Q: The target is a bacterial DUF6922 domain-containing protein: MLNNFRTLFWDIDTKKFRPKKFPKYTIERLLEFGDLTSLKWLEKTFSKHKIYNIAKKSRALSKKSKIFAKVRYGH

The starting nanobody, numbered sequentially along its chain, is: DVQLVESGGGLVQPGGSLRLSCAASGDIDHSYNLGWYRQAPGKQRELVATILTGGDIYYADSVKGRFTISRDNAKNTVYLQMNSLRPEDTAVYYCNARKFTSRDSAINYWGQGTLVTVSS

Backbone model:
Amino acid sequence: MLNNFRTLFWDIDTKKFRPKKFPKYTIERLLEFGDLTSLKWLEKTFSKHKIYNIAKKSRALSKKSKIFAKVRYGH
Amino acid sequence: DVQLVESGGGLVQPGGSLRLSCAASGDIDHSYNLGWYRQAPGKQRELVATILTGGDIYYADSVKGRFTISRDNAKNTVYLQMNSLRPEDTAVYYCNARKFTSRDSAINYWGQGTLVTVSS
């Protein structure tokens, strides 16, 4: 799990890897490129409402990822 | 196509301030991280500050509280305000626009660099 997060955030050189400090970026990256394990972590870390609100407003997510977020979180 | 042009580098005394500008030509949409890297002599290029997609801002620990990154969308320009400068900040500063295309891949655009020298 932790190594997968580091791989997804290789662009940020943080030895302390702090995805919770970057909630919008973390949610976008995991929705766009994450696997099932990272998505389970995301849902434990952020409310589904927050995940959907960020995904809905995102101008960086692909259309496929926005549709996925609407289906999964848009209740 | 994207071109990035940095300006604002120069020689400054310790404790001084500089503001770097990065003018982008071409369309940079909101899927790009926009940031500043620096490379000191004999060292690897390191991330200084970036405005991430979604609007979150990252600073390297070495510059937190001293440097401020900002963006002017109307001018398509990214700024780095550098305060309380130290000799260790001496480097060539590069503007970067980065869009991730996969877990391991990104499109990168780089500027030519602007030299900042902090010396008494």

A: All structures and effects on binding here are computed, reflecting how a structure prediction model rates the interface, and none is measured.

Q: What does p.Asp56Glu in the binder's CDR2 do?

A: Predicted binding is improved, and this becomes the current lead. Like the aspartate, Glu56 rests against target Phe22 and Lys24 and hydrogen-bonds to the backbone of Lys24 and Tyr25. The extra methylene may let the carboxylate reach that backbone more comfortably, though the unchanged contacts leave this uncertain.

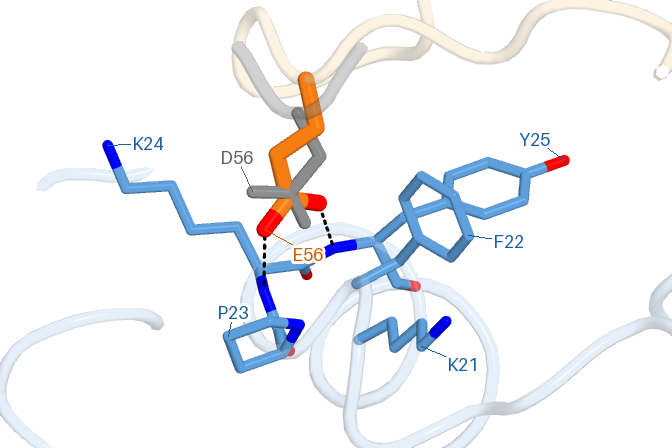
The p.Asp56Glu site near target Phe22, Lys24 and Tyr25, with the old side chain gray, the new one orange and target residues blue. Each close-up shows one of several predicted models, with close polar atoms joined by dashes; a bond that most other predictions lack is treated as absent in the text.

Q: How about p.Thr53Ser with p.Tyr58Gln, both in CDR2?

A: The modelled interface deteriorates sharply. Binder Thr53 hydrogen-bonds to target Glu28 and lies against Ala60, whereas serine only grazes them. Binder Tyr58 covers target Ile12 and Phe22, while glutamine keeps just Phe22. Losing a methyl group and an aromatic ring probably loosens the fit, but their shares cannot be separated.

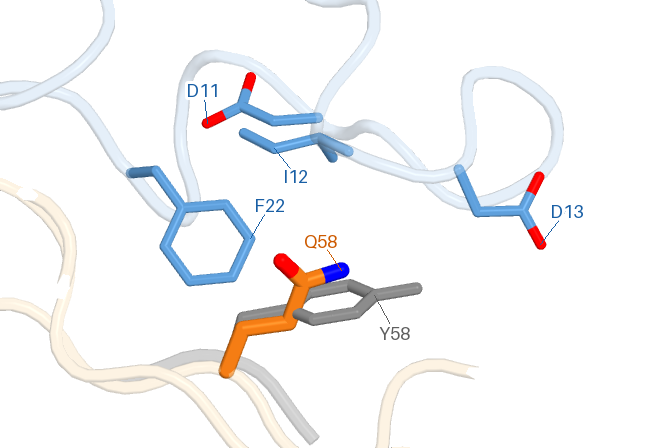
The p.Tyr58Gln site with target Asp11, Ile12, Asp13 and Phe22.

Q: And p.Ser102Gly in CDR3?

A: Predicted binding is essentially unchanged, so the current lead stays. The serine only brushes target Arg29 and Phe33, and glycine still brushes Phe33. This small side chain seems to contribute little.

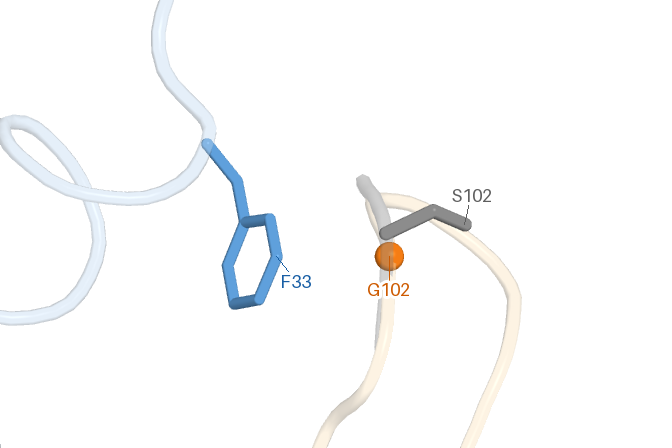
The p.Ser102Gly site beside target Phe33.

Q: What happens with p.Arg98Lys, also in CDR3?

A: The score is about level, and the mutation is not kept. Lysine sits more closely against target Asp11, which arginine hardly reaches. Either offers a positive charge near that acid, which may be why the exchange matters so little.

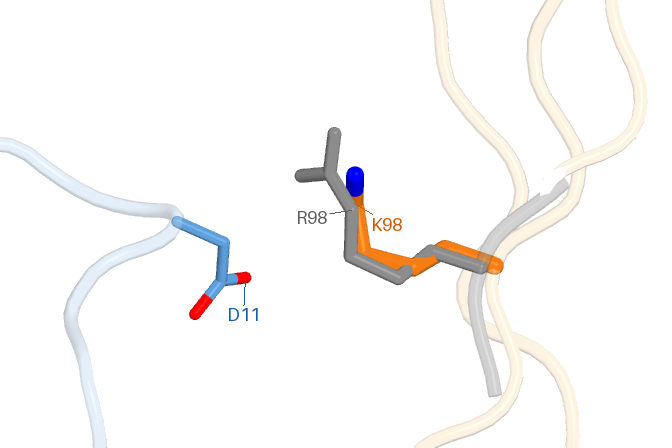
The p.Arg98Lys site beside target Asp11.

Q: The next trial pairs p.Leu52Ala in CDR2 with p.Ser102Ala in CDR3. How does it fare?

A: It is far less likely to bind, by the model, which cannot place it reliably. Binder Leu52 nestles among target Ile12, Phe22 and Tyr25, a hydrophobic patch that alanine is probably too short to fill. Since binder position 102 tolerates glycine, losing the leucine is the likelier cause, although it is not tested alone.

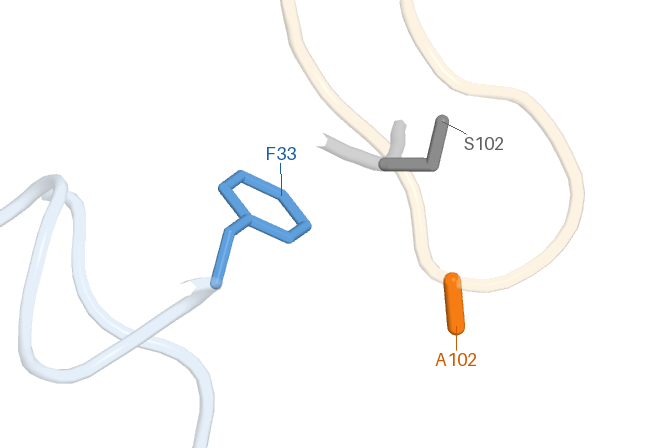
The p.Ser102Ala site near target Phe33, with the variant laid onto the earlier design's pose.

Q: What about p.Ser31Lys in CDR1 together with p.Phe100Ile in CDR3?

A: Predicted affinity is higher, and both mutations enter the current lead. Binder Lys31 lies against target Ala60, as the serine does. Ile100 retains the phenylalanine's contacts with target Asp11, Arg29 and Phe33 and also meets Trp10.

Elsewhere, binder Thr53 settles against target Tyr25 and binder Arg98 gains a hydrogen bond to the Asp11 backbone, while binder Arg103 loses its salt bridge with target Asp35. The compact, branched isoleucine may let the loops seat better, but this trial cannot credit either mutation alone.

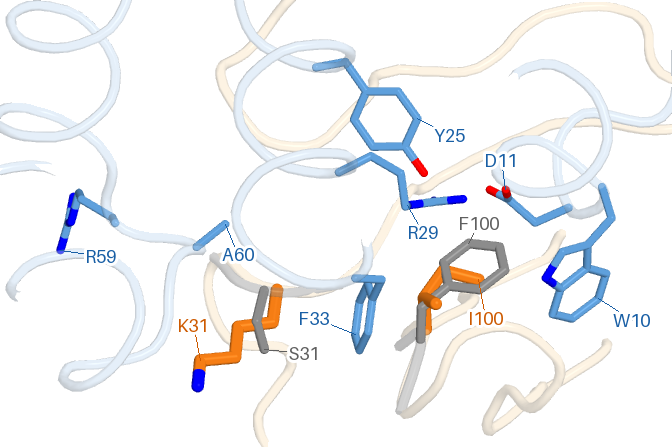
The p.Phe100Ile and p.Ser31Lys sites with target Trp10, Asp11, Arg29, Phe33 and Ala60.

Q: How do p.Ile100Val and p.Arg103Pro work together in CDR3?

A: The pair is far inferior by the score, with no dependable binding position. Binder Arg103 touches target Leu8, hydrogen-bonds to the Phe33 backbone and uses its own backbone to bond with Trp10. Proline has neither a long side chain nor an amide hydrogen, and it restricts the loop. Valine also offers less hydrophobic surface than isoleucine, so either mutation could be responsible.

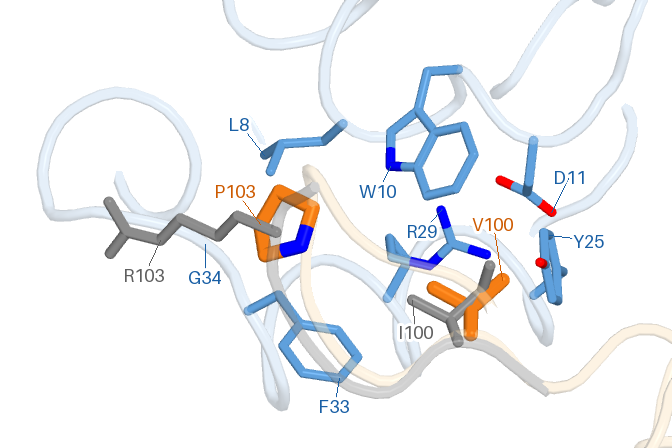
The p.Arg103Pro and p.Ile100Val sites near target Leu8, Trp10 and Phe33, with the variant laid onto the earlier design's pose.

Q: What comes of p.Asn33Arg in CDR1 with p.Leu52Phe in CDR2?

A: Predicted binding is greatly reduced, and the nanobody adopts a different pose. In the current lead, Asn33 hydrogen-bonds to target Asp11 and Tyr25, which Leu52 also touches. Arg33 instead bonds to the backbone of target Val71 and Gly74, and binder Phe52 lies against Lys70, Val71 and His75 at the target's C-terminal end. The original site may lack room for one or both larger side chains.

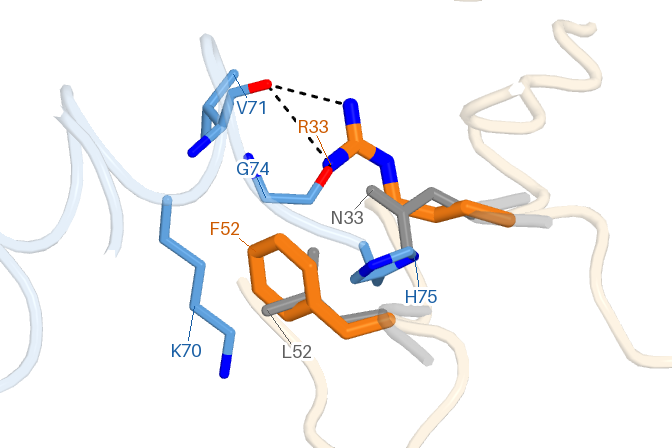
The p.Asn33Arg and p.Leu52Phe sites with target Lys70, Val71, Gly74 and His75, with the old binder laid onto the new pose.

Q: And p.Gly54Leu with p.Glu56Trp in CDR2?

A: Predicted affinity is much lower, and no convincing complex emerges. Binder Gly54 skims helical target residues Lys24 and Glu28, where a leucine might collide. Tryptophan cannot accept hydrogen bonds from the target backbone as the Glu56 carboxylate can. Crowding and lost bonding are both plausible.

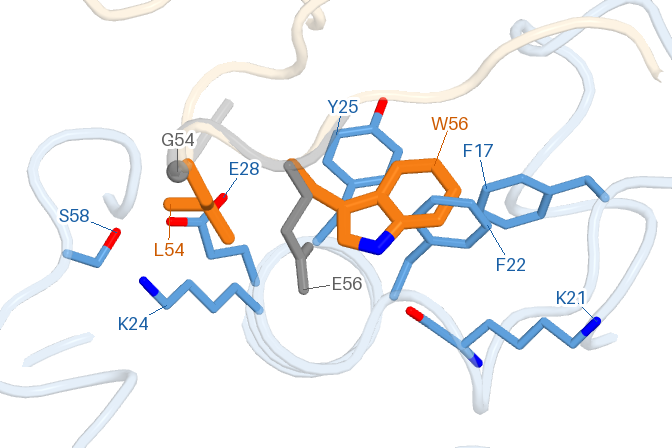
The p.Glu56Trp and p.Gly54Leu sites near target Phe22, Lys24, Tyr25 and Glu28, with the variant laid onto the earlier design's pose.

Q: What is the effect of p.Leu52Tyr plus p.Thr53Val?

A: The modelled interface deteriorates severely. Binder Tyr52 keeps target Phe22 and Tyr25 but misses Ile12. Val53, shaped like threonine but lacking its hydroxyl, keeps target Ala60 while losing Tyr25 and the hydrogen bond to Glu28.

Binder Asn33 also loses its bond to target Asp11, framework Asp61 its salt bridge with target Lys16, and binder Ile100 its contact with Trp10. Such scattered losses suggest that the pair unsettles the whole fit.

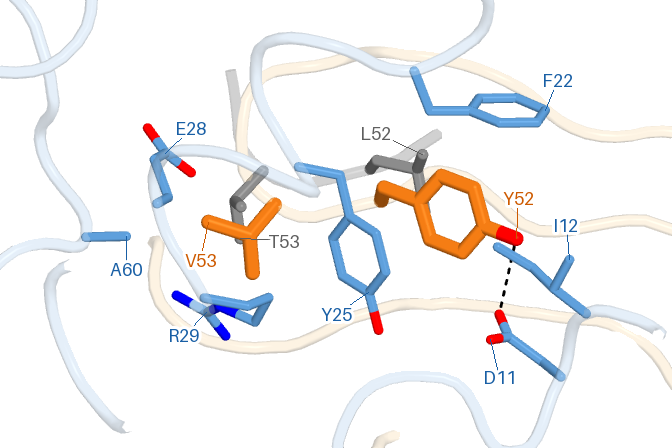
The p.Leu52Tyr and p.Thr53Val sites with target Ile12, Phe22, Tyr25, Glu28 and Ala60.

Q: What does p.Ala106Ile do by itself in CDR3?

A: The design becomes far less likely to bind, by the model, and its placement is uncertain. The methyl group of binder Ala106 rests on target Trp10. Isoleucine is also hydrophobic, so its bulk or branching is the probable obstacle, either against the indole ring or within the binder's loop.

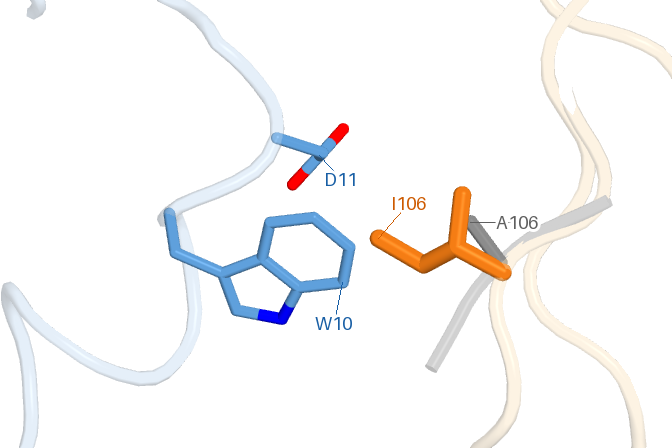
The p.Ala106Ile site near target Trp10 and Asp11, with the variant laid onto the earlier design's pose.

Q: How about p.Leu52Lys with p.Glu56Val?

A: Predicted binding falls steeply, leaving no trustworthy pose. Lysine would bring a charge into the hydrophobic patch of target Ile12, Phe22 and Tyr25. Valine would remove the binder's carboxylate from the backbone of target Lys24 and Tyr25. Either mismatch might be enough.

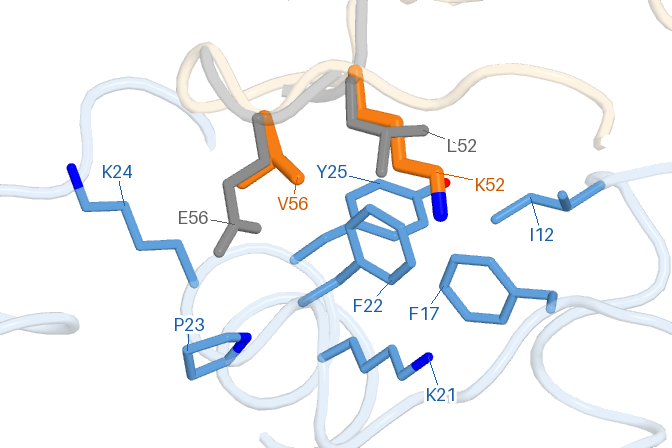
The p.Leu52Lys and p.Glu56Val sites near target Ile12, Phe22, Lys24 and Tyr25, with the variant laid onto the earlier design's pose.

Q: And p.Gly54Phe combined with p.Tyr58Asn?

A: This variant is much inferior by the score, and the model finds no settled arrangement. In the current lead, Tyr58 lies against target Phe17 and Phe22, aromatic surfaces that a short, polar asparagine would cover poorly. Phenylalanine at binder position 54 could also crowd the target helix, so the cause remains open.

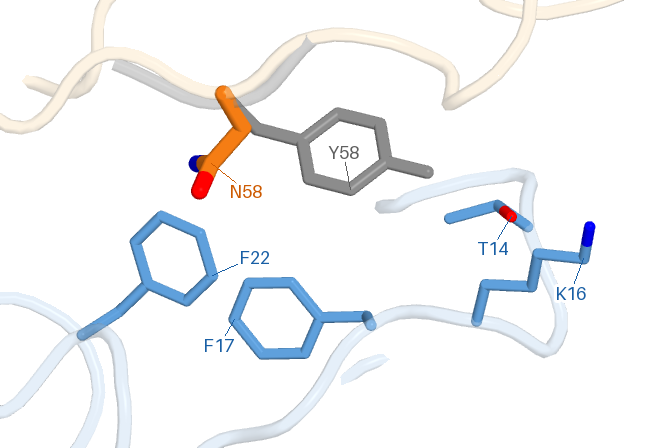
The p.Tyr58Asn site near target Lys16, Phe17 and Phe22, with the variant laid onto the earlier design's pose.

Q: What happens with p.Gly54Lys alone?

A: Predicted affinity drops heavily, with no reliable pose. Lysine could in principle pair with target Glu28, but it would also approach target Lys24. Given the leucine and phenylalanine variants, the simplest inference is that this position lacks room for a large side chain or needs glycine's backbone flexibility.

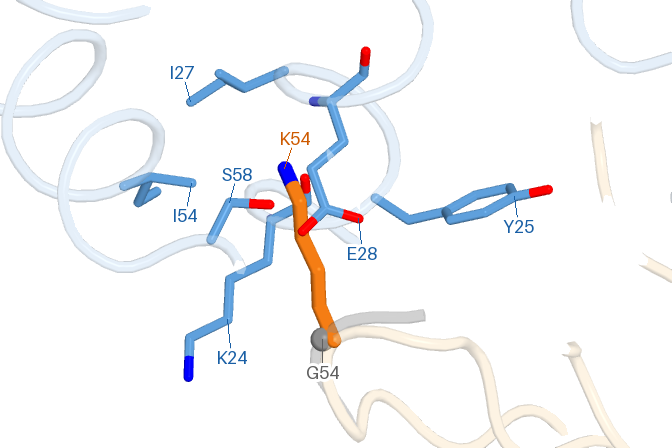
The p.Gly54Lys site near target Lys24, Tyr25 and Glu28, with the variant laid onto the earlier design's pose.

Q: What about p.Ile100Phe, which restores the starting residue while keeping binder Lys31?

A: Predicted binding is reduced, so isoleucine stays. Phenylalanine touches the same target residues, Trp10, Asp11, Arg29 and Phe33. Binder Arg98 gains contact with Trp10, and binder Arg103 recovers its salt bridge with Asp35. However, Arg98 loses its bond to the Asp11 backbone, Arg103 its backbone bond to Trp10, and binder Thr53 its contact with Tyr25.

This isolates a predicted benefit of Ile100, apparently through how it lets the surrounding residues sit.

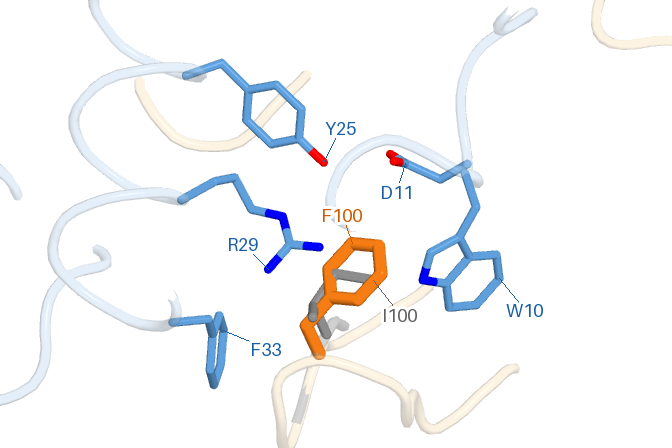
The p.Ile100Phe site with target Trp10, Asp11, Tyr25, Arg29 and Phe33.

Q: How does p.Thr53Asn in CDR2 fare with p.Ser105Phe in CDR3?

A: The modelled interface deteriorates greatly. Binder Asn53 still meets target Tyr25 and Ala60 but lacks threonine's hydrogen bond to Glu28. Binder Phe105, like the serine, only grazes target Trp10. The serine and valine variants at position 53 also lose the Glu28 bond, suggesting that it matters, though each carries a second mutation.

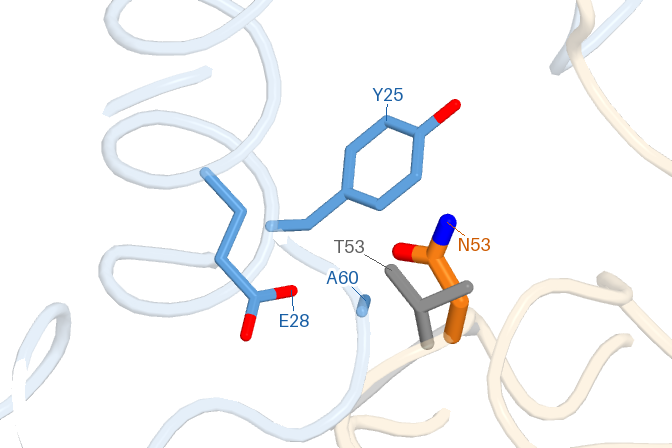
The p.Thr53Asn site with target Tyr25, Glu28 and Ala60.

Q: Which design is best overall?

A: The current lead, carrying p.Ser31Lys, p.Asp56Glu and p.Phe100Ile, is far superior to the start by the score, with a moderately confident predicted interface.

Its sequence is: DVQLVESGGGLVQPGGSLRLSCAASGDIDHKYNLGWYRQAPGKQRELVATILTGGEIYYADSVKGRFTISRDNAKNTVYLQMNSLRPEDTAVYYCNARKITSRDSAINYWGQGTLVTVSS

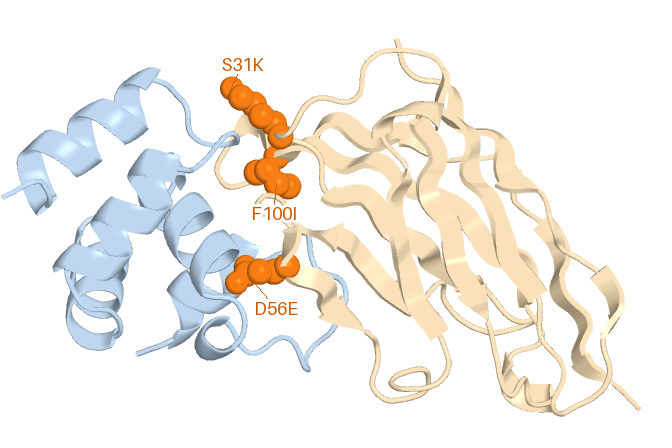
The whole final complex, with the target pale blue, the binder pale orange and side chains that differ from the start as orange spheres.

Q: What does this target want from a binder?

A: The predictions favor closely fitting hydrophobic side chains: binder Leu52 among target Ile12, Phe22 and Tyr25, Tyr58 against Phe17 and Phe22, Ile100 between Trp10 and Phe33, and a small Ala106 on Trp10.

Around these, they favor well-placed hydrogen bonds: binder Glu56 to the backbone of target Lys24 and Tyr25, Thr53 to Glu28, Asn33 to Asp11 and Tyr25, and Arg98 and Arg103 to the backbone of Asp11 and Phe33, respectively. Binder His30 bonds to target Arg59 and Asp61 pairs with Lys16, but neither is varied, and the value of Lys31 is unresolved. Binder position 102 tolerates glycine, and 98 tolerates lysine in the earlier lead.

The predictions argue most directly against lysine at binder position 54, isoleucine at 106 and phenylalanine at 100. With less certainty, since the mutations come in pairs, they discourage other bulky residues at 54, replacing Asn33, Leu52, Thr53 or Arg103, and removing the acid at 56 or the ring at 58.